# A minibinder against a bacterial DUF6630 domain-containing protein

A lone histidine sits among the aspartates and glutamates of the site studied here, on a bacterial DUF6630 domain-containing protein. Alongside these acidic residues runs an uncharged stretch rich in alanine, glycine, proline and valine. The binder is a helical minibinder of 80 residues. All structures and outcomes here are computed: they reflect the predicted quality of the interface, and no experiment supports them.

Target sequence: MTDYTAWERLCTLIDDDPEIWPSVQQALEGDSRDEDEDIDKGKDQSGDDRDESGVEEDDGADEAWGALIDALDDCGALAYLHAEDTGMELADALAGVPRIVRLGLDTDEVGDVDGDVPTAAATADALLAPAGLALVFLEEDSDAHPLVVVPRESVTEIVDTAAALGFVARQLP

Starting binder sequence: SFERELEAFRRSPEFRELRRRFREVVEAFEREGPSREVLRRFLQFRAFMQLHVERPERELFRATPEYRRYREIRDAFRRR

Predicted starting complex, target first:
């Protein structure tokens, strides 16, 4: 059973853009369901692996997590970094994040950090703390670093809600 | 209606400025691909939208062909 309430809560905890939850909900329901071709294109091409398409875990959760990351990126709330990126790329990605913009926060100090994204993210989190904000990683099955800026008071609930849905959100390594 | 609002937006000075700024990013991307310099310009355009464009107009922009191109460039950077 898909826990739409927990997914909607997670979206709301992370950002206030009203388009995030609808995008996630669409992924939970299957984006091709209204076209009514899912059975023909997806389920028969492998032939022997119906468990990945027909069991309870085929509830669209992985697609919903990806849709959450995509929706956050569309509204500008996501800083998406790669394993080879540094503080310079992190500073550039954070500069357009609405909560950073509202603070008038200069991200140059983040860009000056010598090291990888997790190292530079610690500096960014420290700059956010006086404003009651925190930097949270939304882990993918990849070496990328999807990051969001959230209320510091909400970090525990974000982490717990993501975990209950089967995903990892965490504040700093 | 949304369609009427979209058509008015597409004629607006706000959309003309968005399109002008975004065209510069597209031209750089077509010359250089997903380079660090083009990423910087893309992220500056994103910051401009967040800082200077109201949320209803950002929603209308998401319905334009320009935004489809925006997502393609974004996806290229996410895959790089």
């Amino acid at each position: 059973m898909t826990d739409y309430t927990a997914w909607e809560r997670l979206c709301t905890l992370i950002d206030d853009d009203p388009e995030i939850w609808p995008s996630v909900q669409q992924a939970l329901e299957g984006d091709s369901r209204d076209e009514d071709e899912d059975i023909d294109k997806g389920k028969d091409q492998s032939g022997d692996d119906r468990d990945e398409s027909g069991v309870e875990e085929d509830d669209g959760a992985d697609e919903a997590w990806g849709a959450l990351i995509d929706a956050l990126d569309d509204c500008g709330a996501l800083a998406y970094l790669h394993a080879e990126d540094t503080g310079m790329e992190l500073a550039d990605a954070l500069a357009g994040v609405p909560r950073i913009v509202r603070l008038g926060l200069d991200t140059d100090e983040v860009g000056d950090v010598d090291g990888d994204v997790p190292t530079a993210a610690a500096t960014a989190d420290a700059l956010l703390a006086p404003a009651g904000l925190a930097l949270v990683f939304l882990e993918e099955d990849s070496d990328a670093h999807p990051l969001v800026v959230v209320p510091r008071e909400s970090v525990t609930e974000i982490v717990d809600t993501a975990a209950a849905l089967g995903f990892v959100a965490r504040q700093l390594p | 209606s949304f369609e009427r609002e979209l058509e008015a937006f597409r004629r607006s000075p706000e959309f003309r400025e968005l399109r002008r700024r975004f065209r510069e990013v597209v031209e750089a991307f077509e010359r250089e691909g997903p380079s660090r310099e083009v990423l910087r310009r893309f992220l500056q355009f994103r910051a401009f939208m967040q800082l200077h464009v109201e949320r209803p107009e950002r929603e209308l922009f998401r319905a334009t062909p320009e935004y489809r191109r925006y997502r393609e460039i974004r996806d290229a950077f996410r895959r790089r």

## The starting interface

Binder helix 3 spans both kinds of surface. Its R36 and R46 form salt bridges with target E89 and D73, respectively, while its L43 rests against target D92 and A93, its Q50 against P98 and its L51 against V101. From helix 4, binder R55 and R62 reach target D16 and D17.

On helix 5, binder R74 pairs with target D73 and D74, and binder R78 with target D70 and D73. The binder's last residue, R80, lies against the histidine, target H82, and pairs with the neighbouring E84 and D85.

## Binder helices 1 and 4

Trial 1 makes the change E7R, and predicted binding is about the same as for the starting design. Position 7 is on binder helix 1, where neither glutamate nor arginine keeps a contact with the target. Elsewhere, binder A47 meets target A95, binder R55 and R71 gain salt bridges to target D17 and D74, and binder R46 leaves target G76. These shifts bring no clear net benefit, and the starting design remains the running best.

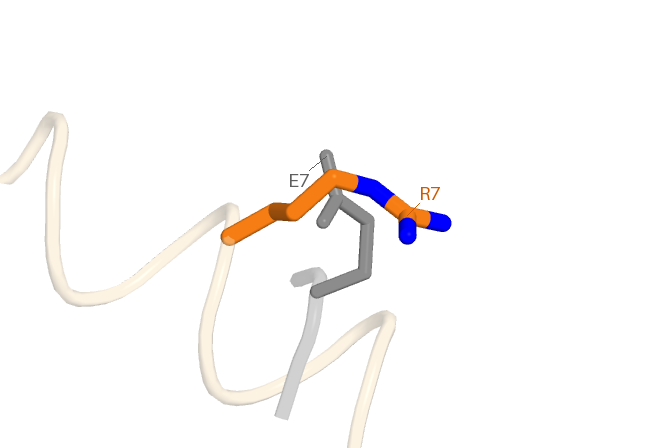
Binder change E7R, with the old side chain in gray and the new one in orange; target residues, blue in close-ups, are too distant to be drawn here. In every panel, a dashed line is a polar contact in that particular model; only those that persist from model to model count as bonds in the text.

Trial 2 introduces P56A, which is predicted to bind better. Neither residue at this helix 4 position holds a target contact, so the effect is probably indirect. Proline constrains the backbone and lacks an amide hydrogen, and alanine may let the helix settle differently. Binder E59 no longer sits close to the like charge of target E19, binder R71 pairs with target D74, and binder R36 gains a hydrogen bond to the backbone of target E84. P56A is carried forward.

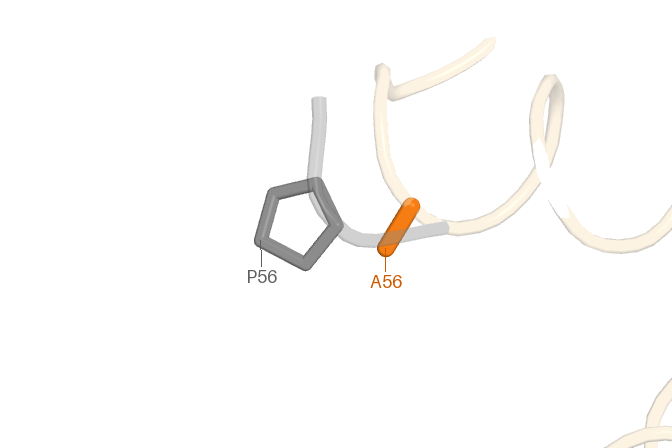
Binder change P56A, with no target residue near enough to be drawn.

## The target's acidic patch around E84, D85 and E89

In trial 3, L39M gives a large predicted loss against the running best. On binder helix 3, L39 rests against target E89, whereas methionine only grazes it. Binder R36 also loses its close packing with E89. The branched leucine may support this corner in a way that the more flexible methionine cannot, although the contact differences look modest for so large an effect. L39 stays.

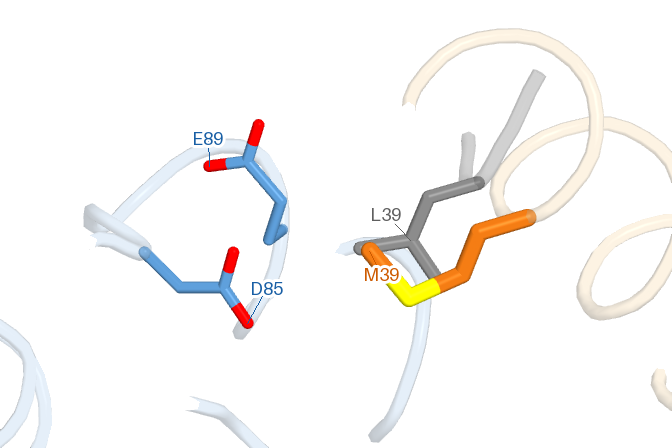
Binder change L39M beside target D85 and E89.

Trial 4 combines R36Q and L39Q on helix 3, and predicted binding is weaker. Binder Q36 still touches target E89, but it lacks the arginine's salt bridge to that residue and its hydrogen bond to the backbone of target E84. Binder Q39 has no lasting target contact.

Further along, binder Q50 shifts from target G96 to P98, binder R62 trades a hydrogen bond to the backbone of target D74 for a salt bridge with D17, and binder E59 is again near target E19. Losing both charge pairing and leucine packing at E89 is a plausible cause, but the two changes cannot be weighed separately. Neither is kept.

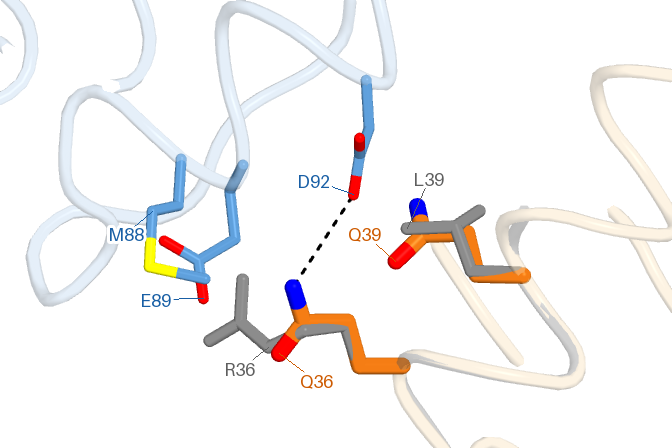
Binder changes R36Q and L39Q near target M88, E89 and D92, with the old binder laid onto the new pose.

With R80N in trial 5, the design is predicted to bind far worse. At the binder's C-terminus, arginine lies along target H82 and forms salt bridges with target E84 and D85. Asparagine is short and neutral, and retains only a faint contact with H82. No other contacts shift, which suggests that the lost reach and charge pairing account for the result. R80 is retained.

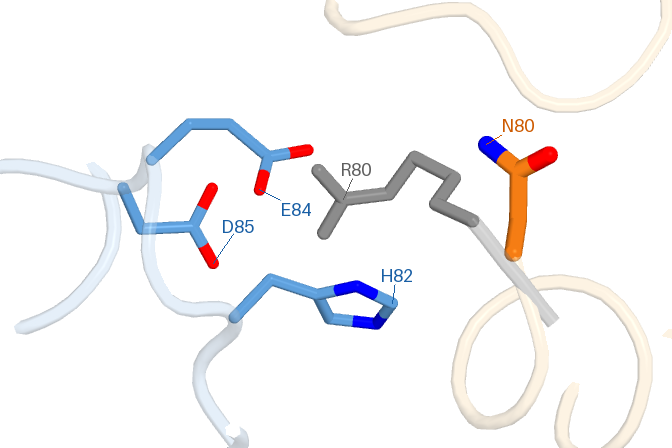
Binder change R80N with target H82, E84 and D85.

## Binder helices 3 and 4 and the C-terminal end

Trial 6 pairs L51A with R62I, and the result is a large predicted loss. In the running best, L51 on binder helix 3 touches target V101, while R62 on helix 4 lies against target D74 and hydrogen bonds to its backbone. The variant cannot be placed reliably on the target, so its contacts are unknown. Alanine may be too short to reach V101, and isoleucine has no side-chain hydrogen bond donor. Either or both could matter, and both changes are dropped.

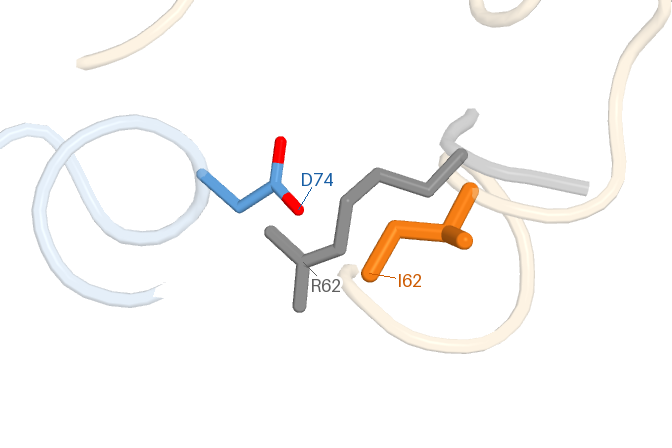
Binder change R62I beside target D74, with the variant laid onto the earlier design's pose.

Trial 7 makes L43F and R80K together, and predicted binding is much weaker. On helix 3, binder L43 contacts target E89, D92 and A93; phenylalanine keeps D92 and A93 but loses E89. Binder K80 only brushes target H82, E84 and D85, without the arginine's salt bridges. Binder R36 and R62 also lose their hydrogen bonds to the target backbone, binder Q50 leaves target G96, and binder E59 approaches target E19.

The lysine's poor contacts suggest that position 80 benefits from arginine's broad, flat guanidinium group as well as its charge. L43F may share the blame, however, and neither change is carried forward.

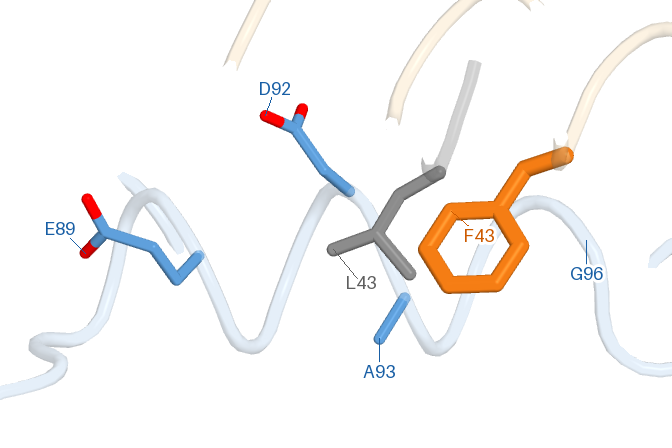
Binder change L43F among target E89, D92, A93 and G96.

In trial 8, L51K brings a predicted gain. Lysine keeps the contact that leucine makes with target V101, presumably through the hydrocarbon part of its side chain. Next door on helix 3, binder Q50 gains contacts with target P98 and V101, while binder R46 loses touch with target G76. The closer fit of Q50 may explain the gain. A positive charge may also suit this acidic target, although K51 forms no salt bridge with it. L51K joins P56A in the running best.

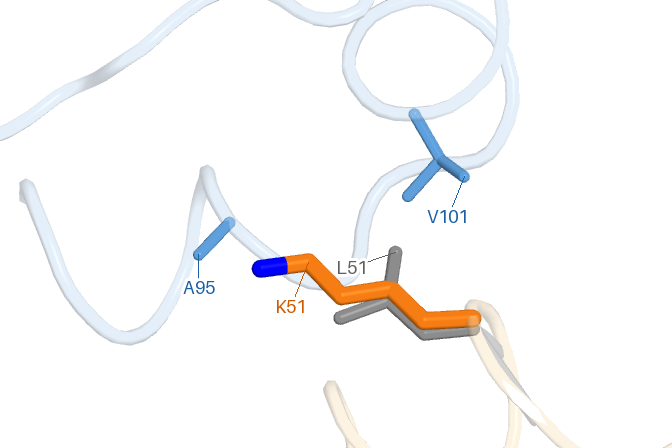
Binder change L51K with target A95 and V101.

Trial 9 tests R78Y with R80H, and the variant is predicted to bind far worse. In the running best, binder R78 pairs with target D70 and D73, leans on target Y80 and makes a backbone hydrogen bond to target H82. Binder R80 engages target H82, E84 and D85. No dependable pose emerges for the variant. Tyrosine and a mostly neutral histidine probably cannot replace the arginines among these carboxylates, though the share of each change is unknown. Both arginines stay.

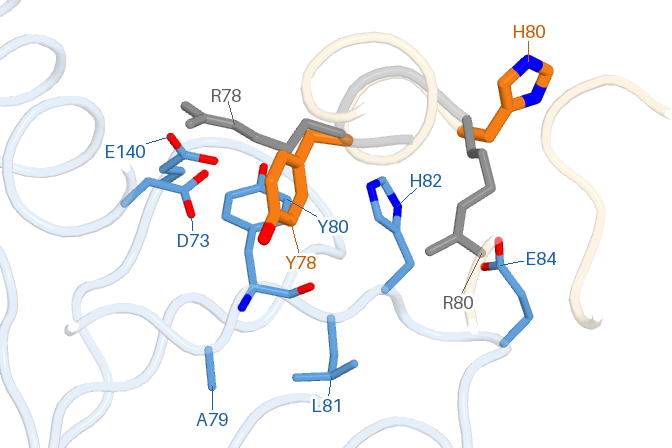
Binder changes R78Y and R80H, laid onto the earlier design's pose, with target residues including D73, Y80, H82 and E84.

## Binder helix 1 and the middle of helix 3

Trial 10 applies E7R to the design that now carries P56A and L51K, and predicted binding is essentially unchanged. Position 7 again has no persistent target contact with either side chain, and this time nothing shifts elsewhere. Added positive charge away from the interface seems to do little by itself, even against an acidic target. The change is not kept.

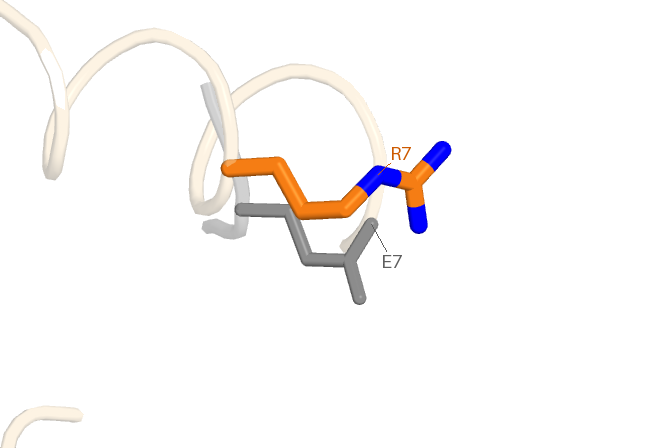
Binder change E7R, with no target residue within drawing distance.

Trial 11, A47D, produces a large predicted loss. Binder A47, in the middle of helix 3, sits against target A95, and with aspartate there the complex has no trustworthy arrangement. A likely reason is that the larger side chain does not fit a spot suited to a methyl group. Bringing a carboxylate near target D92 could add to the cost. A47 remains.

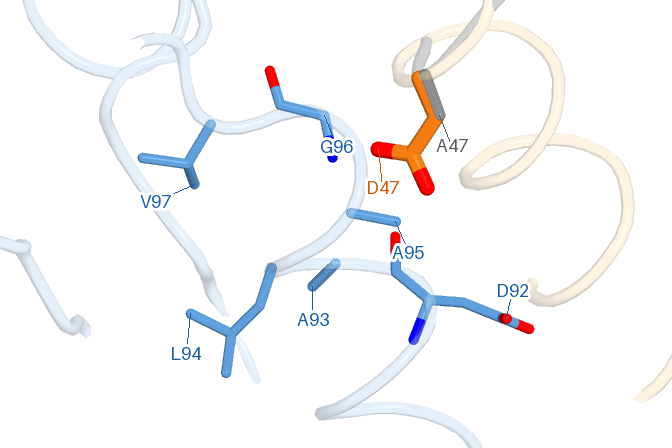
Binder change A47D, laid onto the earlier design's pose, beside the target stretch from D92 to V97.

Trial 12 combines R10L and F48W, and predicted binding is stronger. Neither position 10 on binder helix 1 nor position 48 on helix 3 stays in contact with the target, before or after, so the contacts do not explain the gain. An effect on the binder's own packing is possible, but neither change is tested alone and neither can take the credit. Both enter the running best.

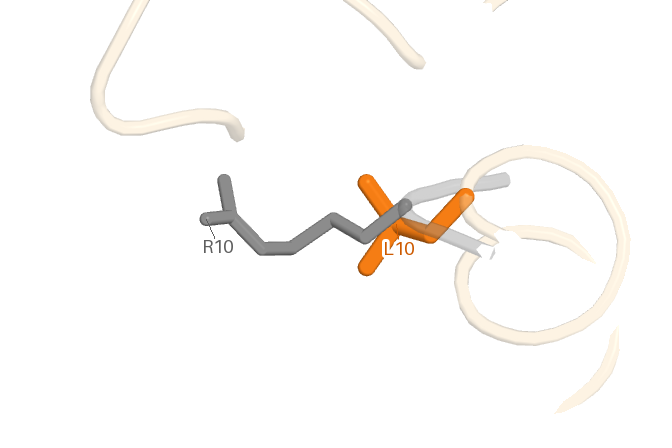
Binder change R10L, with no target residue close enough to appear.

## The target surface from H82 to V101

In trial 13, R40K and F77I leave predicted binding about level with the running best. On helix 3, binder R40 lies against target M88 and pairs with target D92, whereas lysine only skims D92. On helix 5, binder F77 makes a backbone hydrogen bond to target H82 that I77 does not maintain. Binder R36 loses its packing with target E89 and its hydrogen bond to the E84 backbone, while binder R46 regains target G76. The thinner contacts do not account for the level outcome, and the running best stays as it is.

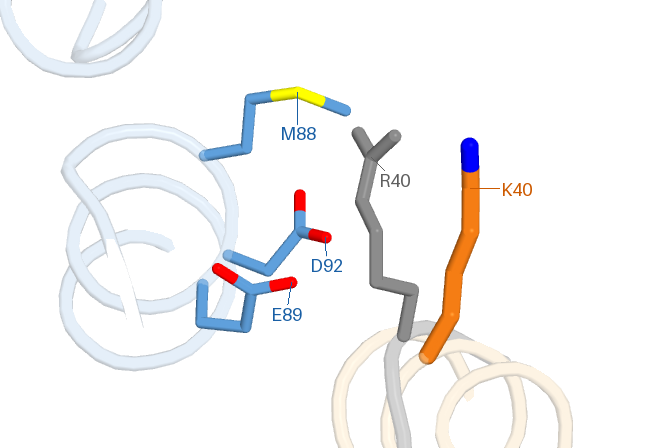
Binder change R40K with target M88, E89 and D92.

Trial 14 introduces Q50R, and predicted binding is far weaker. On helix 3, binder Q50 fits against target G96, P98 and V101. The arginine variant yields no reliable pose from which to read new contacts. Those target residues offer no charged partner, so arginine probably adds bulk and a charge that is costly to bury. Q50 is retained.

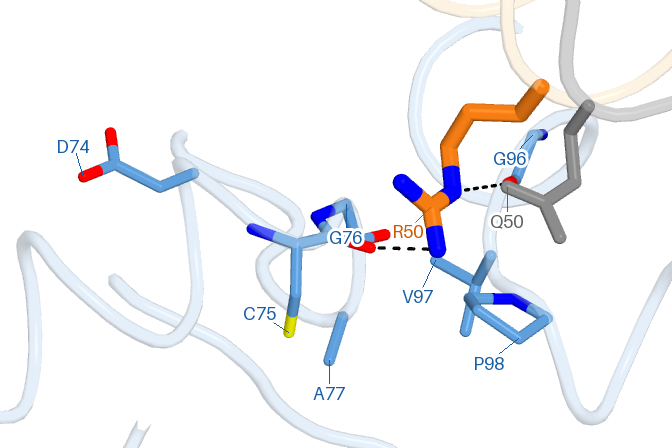
Binder change Q50R, laid onto the earlier design's pose, with target residues including C75, G76, G96 and P98.

With A47R in trial 15, the design is predicted to bind much worse. Alanine's contact with target A95 gives way to a complex that cannot be modelled with confidence. Since both a negative and a positive side chain fare badly at binder position 47, the sign of the charge is unlikely to be the main problem. Limited room, or the cost of burying any charge, would fit both results. The change is dropped.

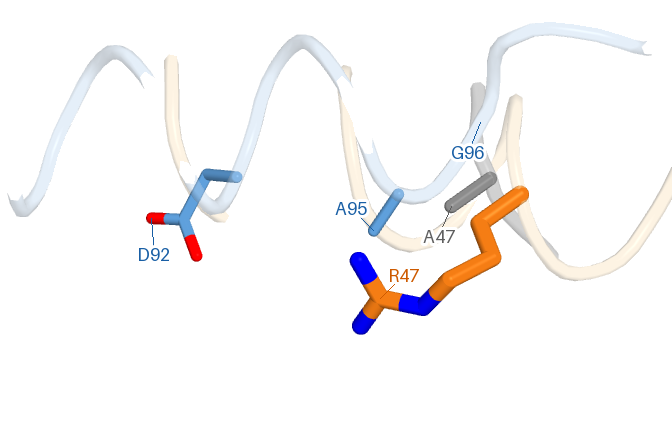
Binder change A47R, laid onto the earlier design's pose, near target D92, A95 and G96.

## The whole interface

The overall best design comes from trial 12 and carries R10L, F48W, L51K and P56A. It is predicted to bind far better than the starting design, and its interface is modelled with confidence.

Final binder sequence: SFERELEAFLRSPEFRELRRRFREVVEAFEREGPSREVLRRFLQFRAWMQKHVERAERELFRATPEYRRYREIRDAFRRR

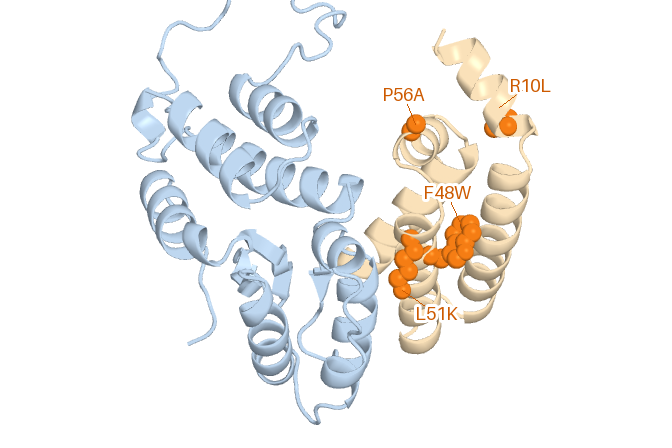
The final complex, with the target in pale blue, the binder in pale orange and the side chains that differ from the start as orange spheres.

The predictions favor a binder that places arginines directly against the target's carboxylates. Binder R36 and R40 meet target E89 and D92, binder R55 meets target D17, and binder R46, R71, R74 and R78 cover the target cluster of D70, D73 and D74. The clearest case is binder R80, whose long, charged side chain spans target H82, E84 and D85. The other arginines are either untested or changed only in pairs, and the pair that includes R40K is tolerated.

Along binder helix 3, the predictions favor a close fit: leucine at 39 against target E89, a small alanine at 47 against target A95, and a neutral glutamine at 50 against target G96, P98 and V101. Lysine is preferred to leucine at 51, and leucine at 43 is supported by a paired trial only. Away from direct contact, they favor alanine over proline at 56, and L10 together with W48.

The changes to avoid, by these predictions, are methionine at binder position 39, larger charged residues at 47, arginine at 50 and replacement of R80. The pairs R36Q with L39Q, L51A with R62I, L43F with R80K, and R78Y with R80H are also disfavored. Arginine is expected to help most where it has both room and an acidic partner within reach.